One isoleucine of NsrR, an HTH-type transcriptional regulator from Alicyclobacillus, meets the opening loop, the first helix and the last helix of the 91-residue minibinder studied here. All structures and binding effects below come from computation, and none is an experimental result.

Target sequence: MNLTLFTDYALRVLIYTANQPAGKLVQVDEIARVYGISRNHLTKAVHRLGQVGYLETVRGRGGGMRLAMPPNDIRIGDVVRDGRRLRRSGVLCER

Starting binder: QERGSLLYFLREAGRAARKFVEEAEKKGSERARKIIEAWYMTLIIKQAIVIAASEDPDERERAKRKLRELGFDDDEIDRMARALAEQLYND

Co-folded model of the target and the binder:
Amino acid sequence: MNLTLFTDYALRVLIYTANQPAGKLVQVDEIARVYGISRNHLTKAVHRLGQVGYLETVRGRGGGMRLAMPPNDIRIGDVVRDGRRLRRSGVLCER
Amino acid sequence: QERGSLLYFLREAGRAARKFVEEAEKKGSERARKIIEAWYMTLIIKQAIVIAASEDPDERERAKRKLRELGFDDDEIDRMARALAEQLYND
């Protein structure tokens, strides 16, 4: 099975962010350094995860991101399934 | 508690990854600790996804073998994979 690049990056963002101390805001640059991957591709994944409701972002200096819902409410299979739909059909991405 | 949740997989993958993280800490490589933990946790969760979703039996078996090498028994592997399969194929 081949995960899309988007799905792979979305999983990495969720895993890393959820594994941080409670209340810590995580920056995209930190994740990019940890995994050695493109900041631009991560930013796209972060944006979409915010749209779907998994992430909450805080803008400005000292900002970052954190989970928008408890990690017990985030289903990994849903993330994978949603990634498949988003890549195959832009129609499912309409609001 | 919820099987298939991010929390469930963080606990399962984190427990297995901690063995390798502790080894890195003993060698005084604290900076590498965060990197190692993130990479192993991601690797473990991706193998569970492959087992749950791949249509290629050889790919599934290779993923199971990797999880066994990382310290999971067959019952643990089956539980992780089943939880994901329900989410992938059910609404």

That isoleucine is the target's I76. Each variant applies substitutions to the baseline, the best binder so far, and is compared with it.

## Variant 1: helices 1, 2 and 4

L10M, I45Y and Q87H together are predicted to weaken binding greatly. In the baseline, L10 rests on target A18, I45 on target I15, and Q87 hydrogen-bonds to the backbone of target G77. The variant yields no reliable bound structure, so the responsible substitution cannot be identified.

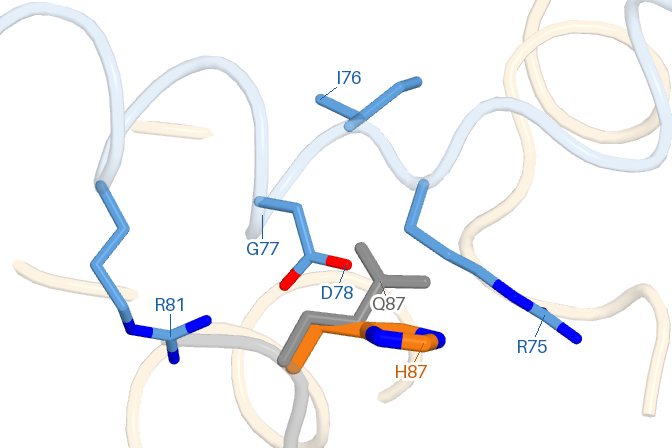
Q87H near target R75, G77 and R81, with the old side chain gray, the new one orange and target residues blue. These views use one predicted model apiece and draw its polar contacts as dashes; some don't hold up in repeat predictions, and the text doesn't count them.

## Variant 2: positions 6 and 37

With L6K and E37Q, binding is predicted to weaken sharply. L6 nestles among target L14, I15, A18, P71, I74 and I76, whereas lysine lies against N72, and the binder's opening loop loses its hydrogen bonds. A charged side chain probably cannot settle in this hydrophobic pocket. E37Q also gives up a hydrogen bond to target N19.

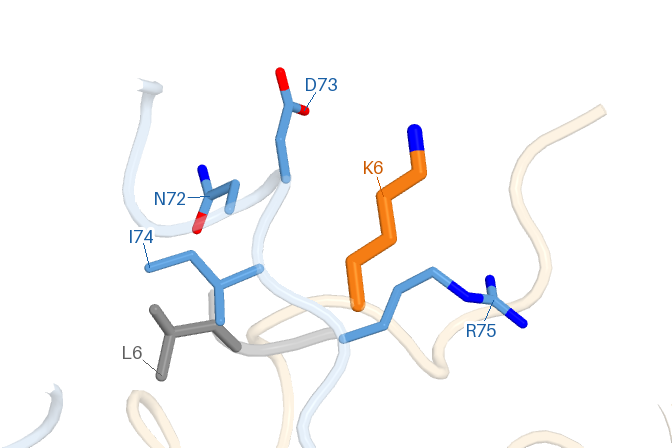
L6K near target N72, D73, I74 and R75, with the old binder overlaid on the new pose.

## Variant 3: alanines of helix 2

A38R and A53G are predicted to weaken binding substantially. Arginine reaches target Y16, but glycine abandons target M1, and binder L6, L10 and M41 each lose some packing. The long arginine may displace its neighbors, or glycine may loosen the helix.

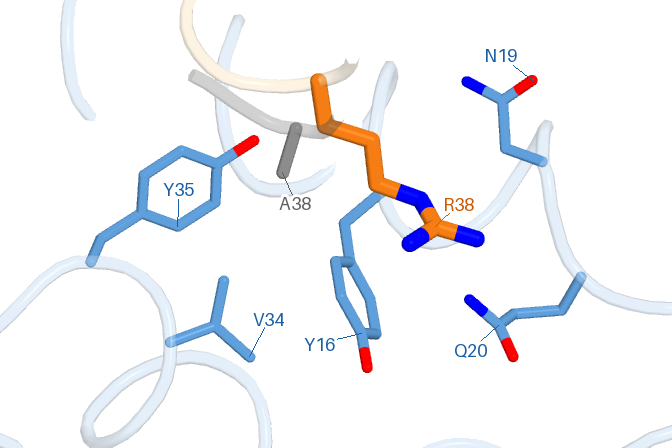
A38R beside target Y16, N19 and Y35.

## Variant 4: positions 9 and 53

The pair F9L and A53V is predicted to weaken binding. Both positions keep their target partners, I76 and M1 respectively, and binder I49 and V50 even gain packing. The contacts do not explain the loss, though leucine may cover I76 less fully than a ring does.

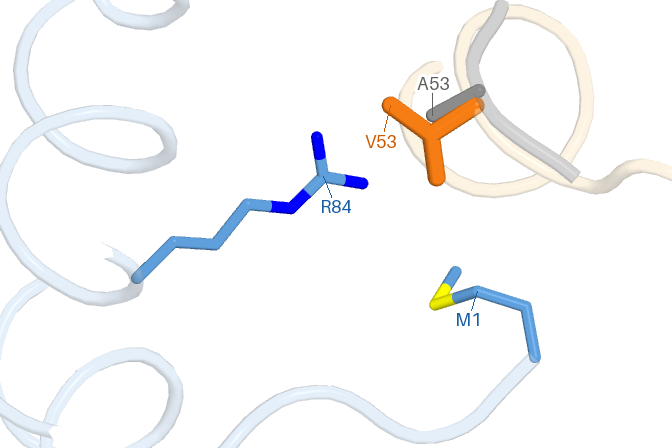
A53V with target M1 and R84.

## Variant 5: positions 6, 39 and 49

Combining L6M, W39F and I49W is predicted to weaken binding severely. No dependable complex emerges. Phenylalanine cannot make W39's side-chain hydrogen bond to the target V34 backbone, and tryptophan may be too bulky where I49 meets target V80, but neither effect is separable from changing L6.

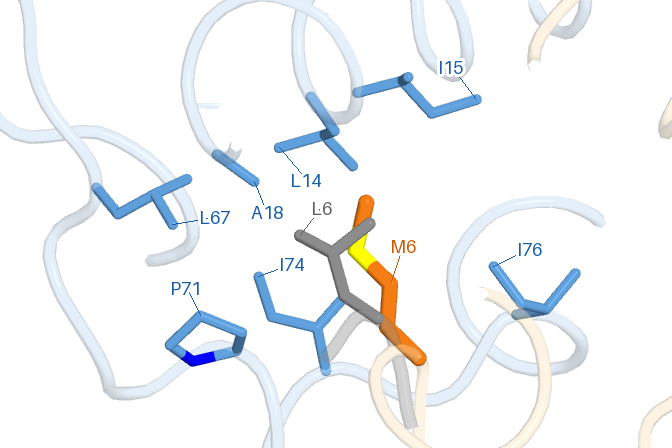
L6M among target L14, I15, A18, P71, I74 and I76.

## Variant 6: near the chain ends

E2L with L88A is predicted to weaken binding. Position 2 trades a backbone hydrogen bond to target N72 for packing there. L88 covers target G77 and V80, while alanine, apparently too short, makes no lasting contact.

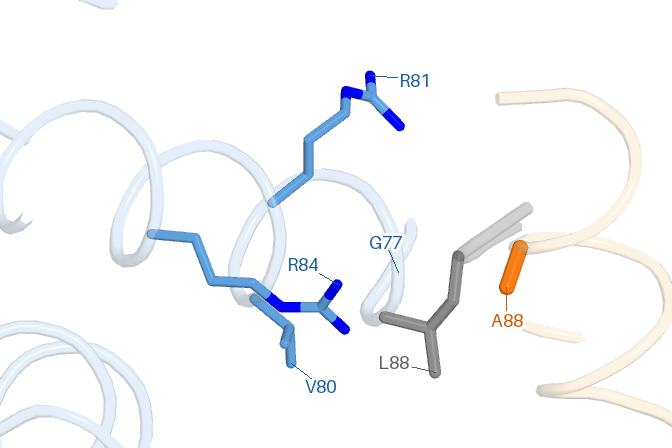
L88A facing target G77, V80, R81 and R84.

## Variant 7: positions 54, 84 and 87

S54D, L84Q and Q87H are predicted to weaken binding drastically. The baseline's S54 hydrogen-bonds to the backbone of target M1, and L84 lies on target I76, an unpromising partner for polar glutamine. The variant cannot be placed reliably, which casts suspicion on the recurring Q87H without isolating it.

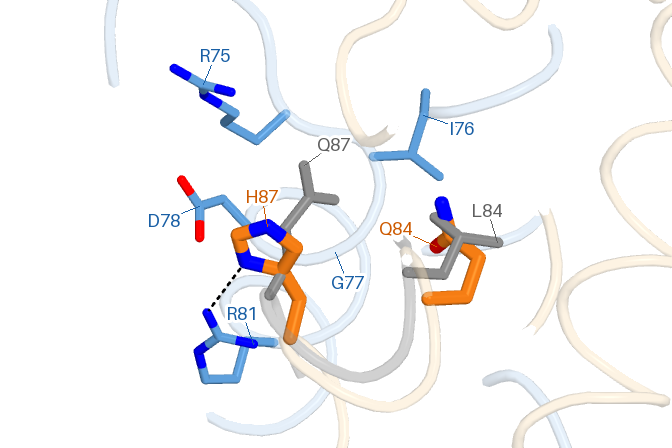
Q87H and L84Q near target R75, I76, G77 and R81.

## Variant 8: positions 10, 46 and 87

Together, L10H, K46R and Q87L are predicted to weaken binding. Histidine exchanges packing on target A18 for a hydrogen bond to N19. Arginine keeps the salt bridge to target D8 but leaves L3. Leucine still lies on target R75 and G77, yet lacks the amide that bonds to the G77 backbone.

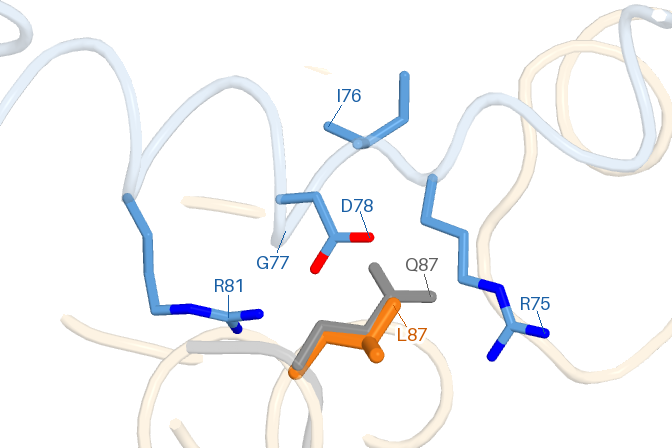
Q87L beside target R75, G77 and R81.

## Variant 9: positions 6 and 35

L6F and I35V leave predicted binding about the same. Phenylalanine keeps leucine's pocket contacts, and valine still touches target V34. Some backbone hydrogen bonds from the binder's opening loop disappear while contacts form elsewhere. The pocket seems able to accept a larger hydrophobic group.

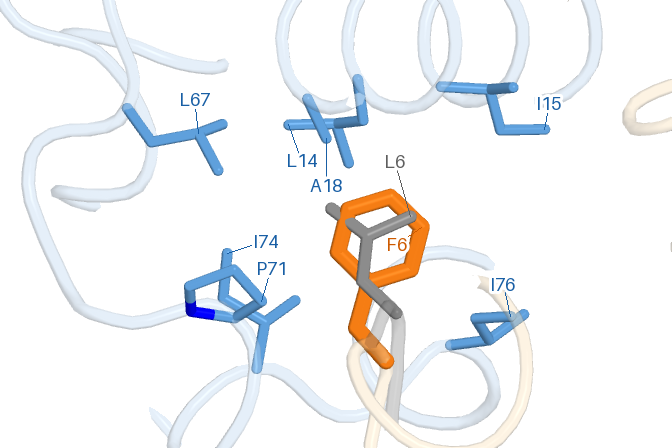
L6F among target L14, I15, A18, P71, I74 and I76.

## Variant 10: middle of helix 2

W39K and T42V are predicted to strengthen binding. Lysine stays against target Y35, though tryptophan's hydrogen bond to the V34 backbone is lost. Valine keeps threonine's contacts with target R12 and I15, and packs against Y35 instead of hydrogen-bonding to it. Replacing a hydroxyl with a methyl plausibly suits this largely nonpolar patch, but credit belongs to the pair. Both enter the baseline.

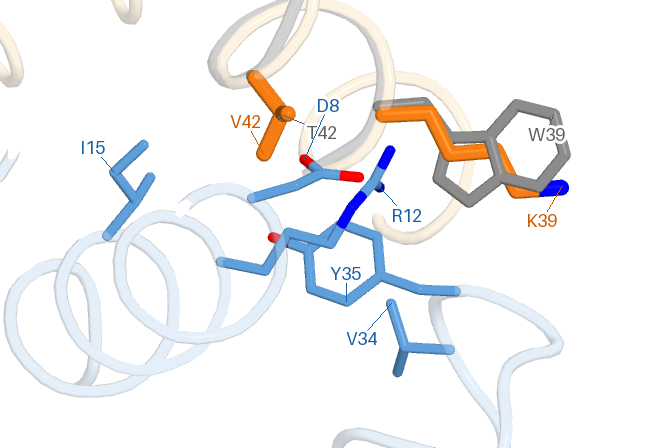
T42V and W39K with target R12, I15, V34 and Y35.

## Variant 11: positions 9 and 90

For F9I with N90D, binding is predicted to weaken greatly. Isoleucine still meets target I76, and position 90 only grazes the target before and after. Binder L6 loses target I15, and binder L88 loses R81. As with F9L, removing the ring may matter, though these modest shifts hardly explain so large a drop.

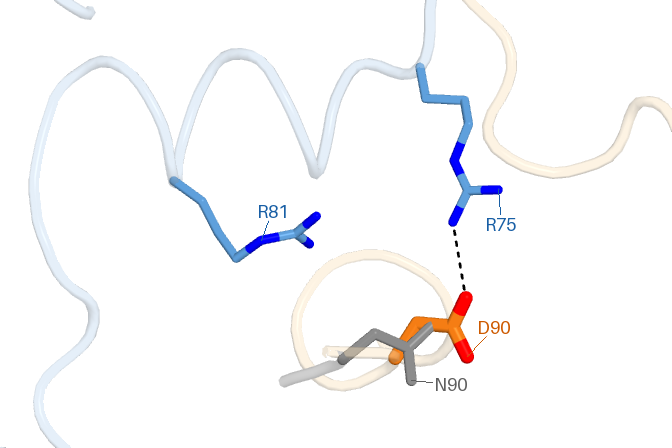
N90D near target R75 and R81.

## Variant 12: positions 87 and 91

Q87F and D91E are predicted to weaken binding. Phenylalanine keeps target R75 but loses both the packing and the hydrogen bond at G77. Position 91 makes no persistent contact in either form, so losing glutamine is the likelier cause.

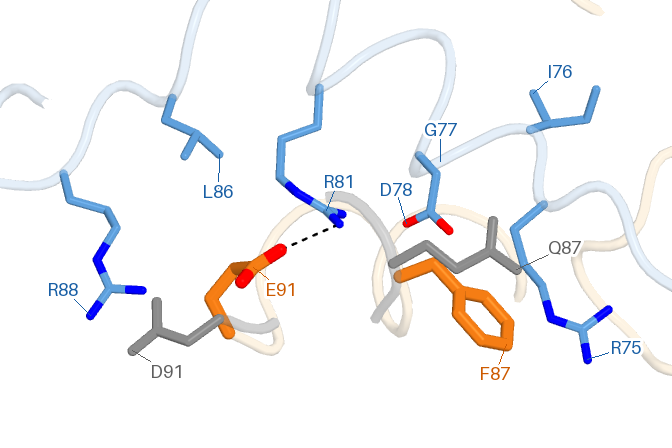
Q87F and D91E near target R75, G77, R81 and R88.

## Variant 13: positions 49 and 87

I49V plus Q87E is predicted to weaken binding markedly. Valine retains target V80 and adds L3. Glutamate gains a salt bridge to target R75, but it cannot donate a hydrogen bond to the G77 backbone and sits near the like-charged D78. A new salt bridge may not repay such costs.

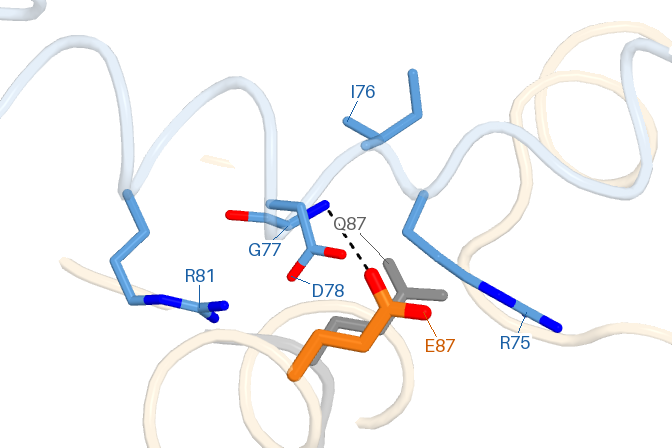
Q87E with target R75, G77, D78 and R81.

## Variant 14: positions 5 and 46

Binding is predicted to weaken with S5E and K46Y. Glutamate loses serine's hydrogen bond to target N72. Tyrosine keeps target L3, bonds to the M1 backbone and removes a positive charge near R12, but forfeits the D8 salt bridge. Either lost polar interaction could outweigh those gains.

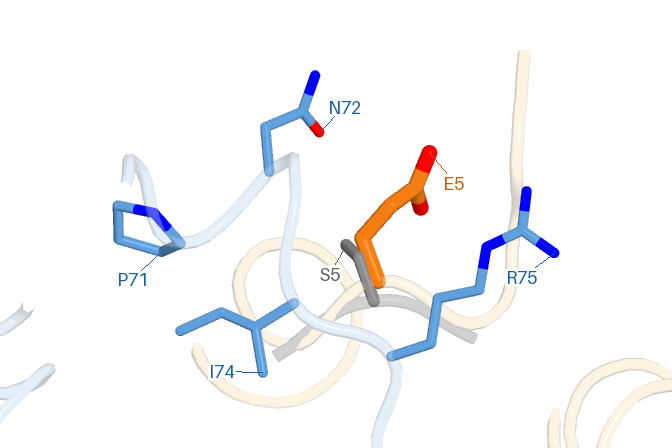
S5E beside target P71, N72, I74 and R75.

## Variant 15: positions 2 and 88

E2D and L88V produce essentially no change in predicted binding. Aspartate hydrogen-bonds to and packs against target N72, without the salt bridge E2 makes to R75 in this baseline. Valine merely brushes target G77 and R81, which leucine covers. New packing of binder I49 on target I76 may help compensate.

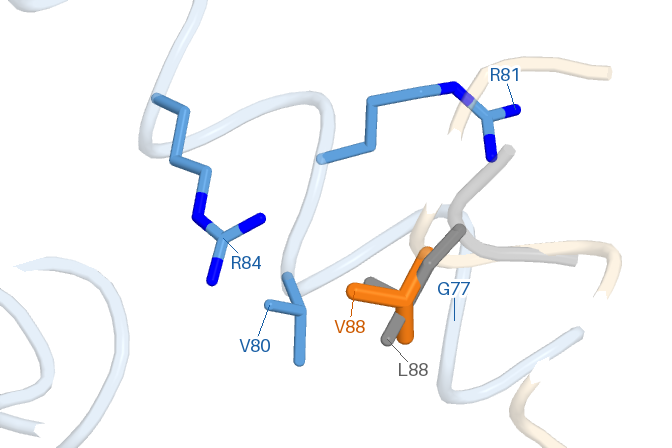
L88V facing target G77, V80, R81 and R84.

## Variant 16: positions 38 and 89

The substitutions A38I and Y89F are predicted to strengthen binding. Position 38 goes from touching target Y16 and Y35 to packing on Y16 and N19. Binder R31 gains a salt bridge to target E30, and K39 bonds to the V34 backbone, although binder L6 and L10 lose some packing. Position 89 stays marginal, so isoleucine, compact and uncharged unlike the earlier arginine, is the likelier contributor. Both substitutions are carried forward.

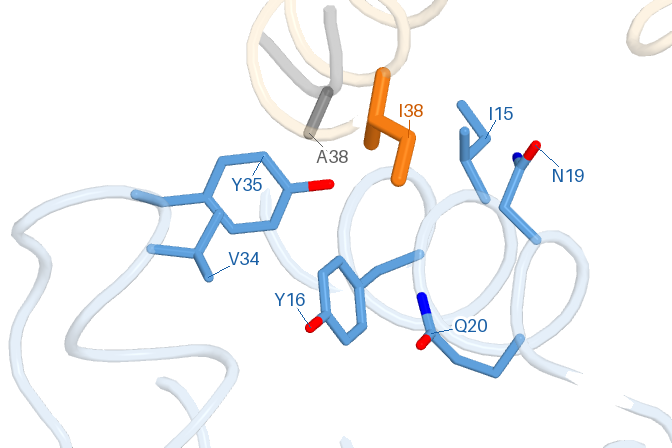
A38I beside target Y16, N19, V34 and Y35.

## Variant 17: positions 6 and 88

L6K with L88I is predicted to weaken binding sharply. Lysine again leaves the pocket, only skimming target N72 through R75, and binder G4 and S5 lose their hydrogen bonds. Isoleucine keeps target G77 and V80 but drops R81. The resemblance to variant 2 points toward lysine.

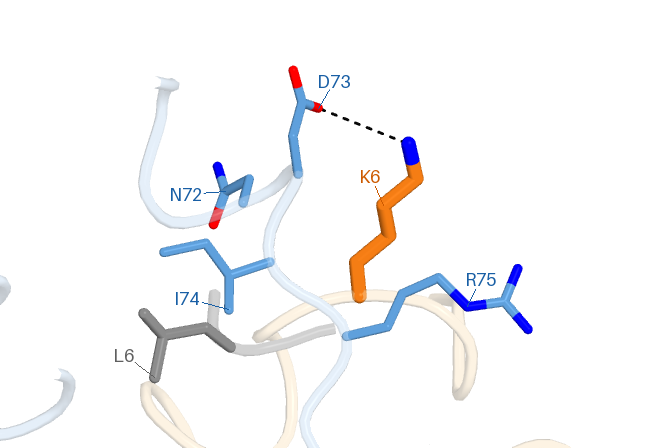
L6K near target N72, D73, I74 and R75, with the old binder superimposed on the new pose.

## Variant 18: positions 1, 70 and 88

Q1P, L70F and L88I are predicted to strengthen binding. Position 1 still only grazes target N72, position 70 has no stable target contact, and I88 holds G77 and V80 without R81. Binder E2 regains its salt bridge to target R75, and L10 returns to A18. The substituted residues' own contacts do not explain the gain, which may be indirect. All three are kept, and this tolerance of L88I further implicates L6K in variant 17.

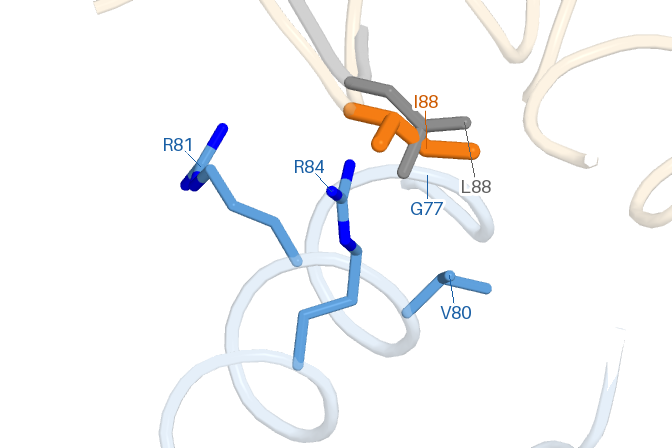
L88I facing target G77, V80, R81 and R84.

## What NsrR wants from a binder

Variant 18 is the best design overall, with a confidently modelled interface and far stronger predicted binding than the start. It carries Q1P, A38I, W39K, T42V, L70F, L88I and Y89F.

Final binder: PERGSLLYFLREAGRAARKFVEEAEKKGSERARKIIEIKYMVLIIKQAIVIAASEDPDERERAKRKLREFGFDDDEIDRMARALAEQIFND

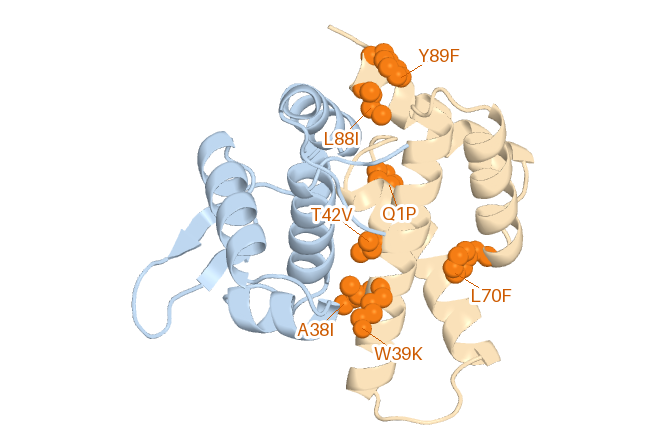
The final complex, with the target pale blue, the binder pale orange and side chains that differ from the start as orange spheres.

Because substitutions come in groups, preferences at single positions remain inferences. The predictions favor leucine or phenylalanine at binder position 6, in the pocket formed by target A18, P71, I74 and I76, with nearby backbone hydrogen bonds intact. They favor keeping F9 and L84 over target I76, and leucine or isoleucine at position 88 against G77 and V80. Along helix 2, branched hydrophobic residues at 38 and 42, accompanied by K39, suit the target surface around I15, Y16 and Y35.

The favored polar partners are S5 for target N72, K46 for target D8, and Q87 for the target G77 backbone; every variant replacing Q87 fares worse. The predictions argue against lysine in the position 6 pocket, losing the ring at position 9, shrinking position 88 to alanine, and placing an acid at position 87 near target D78.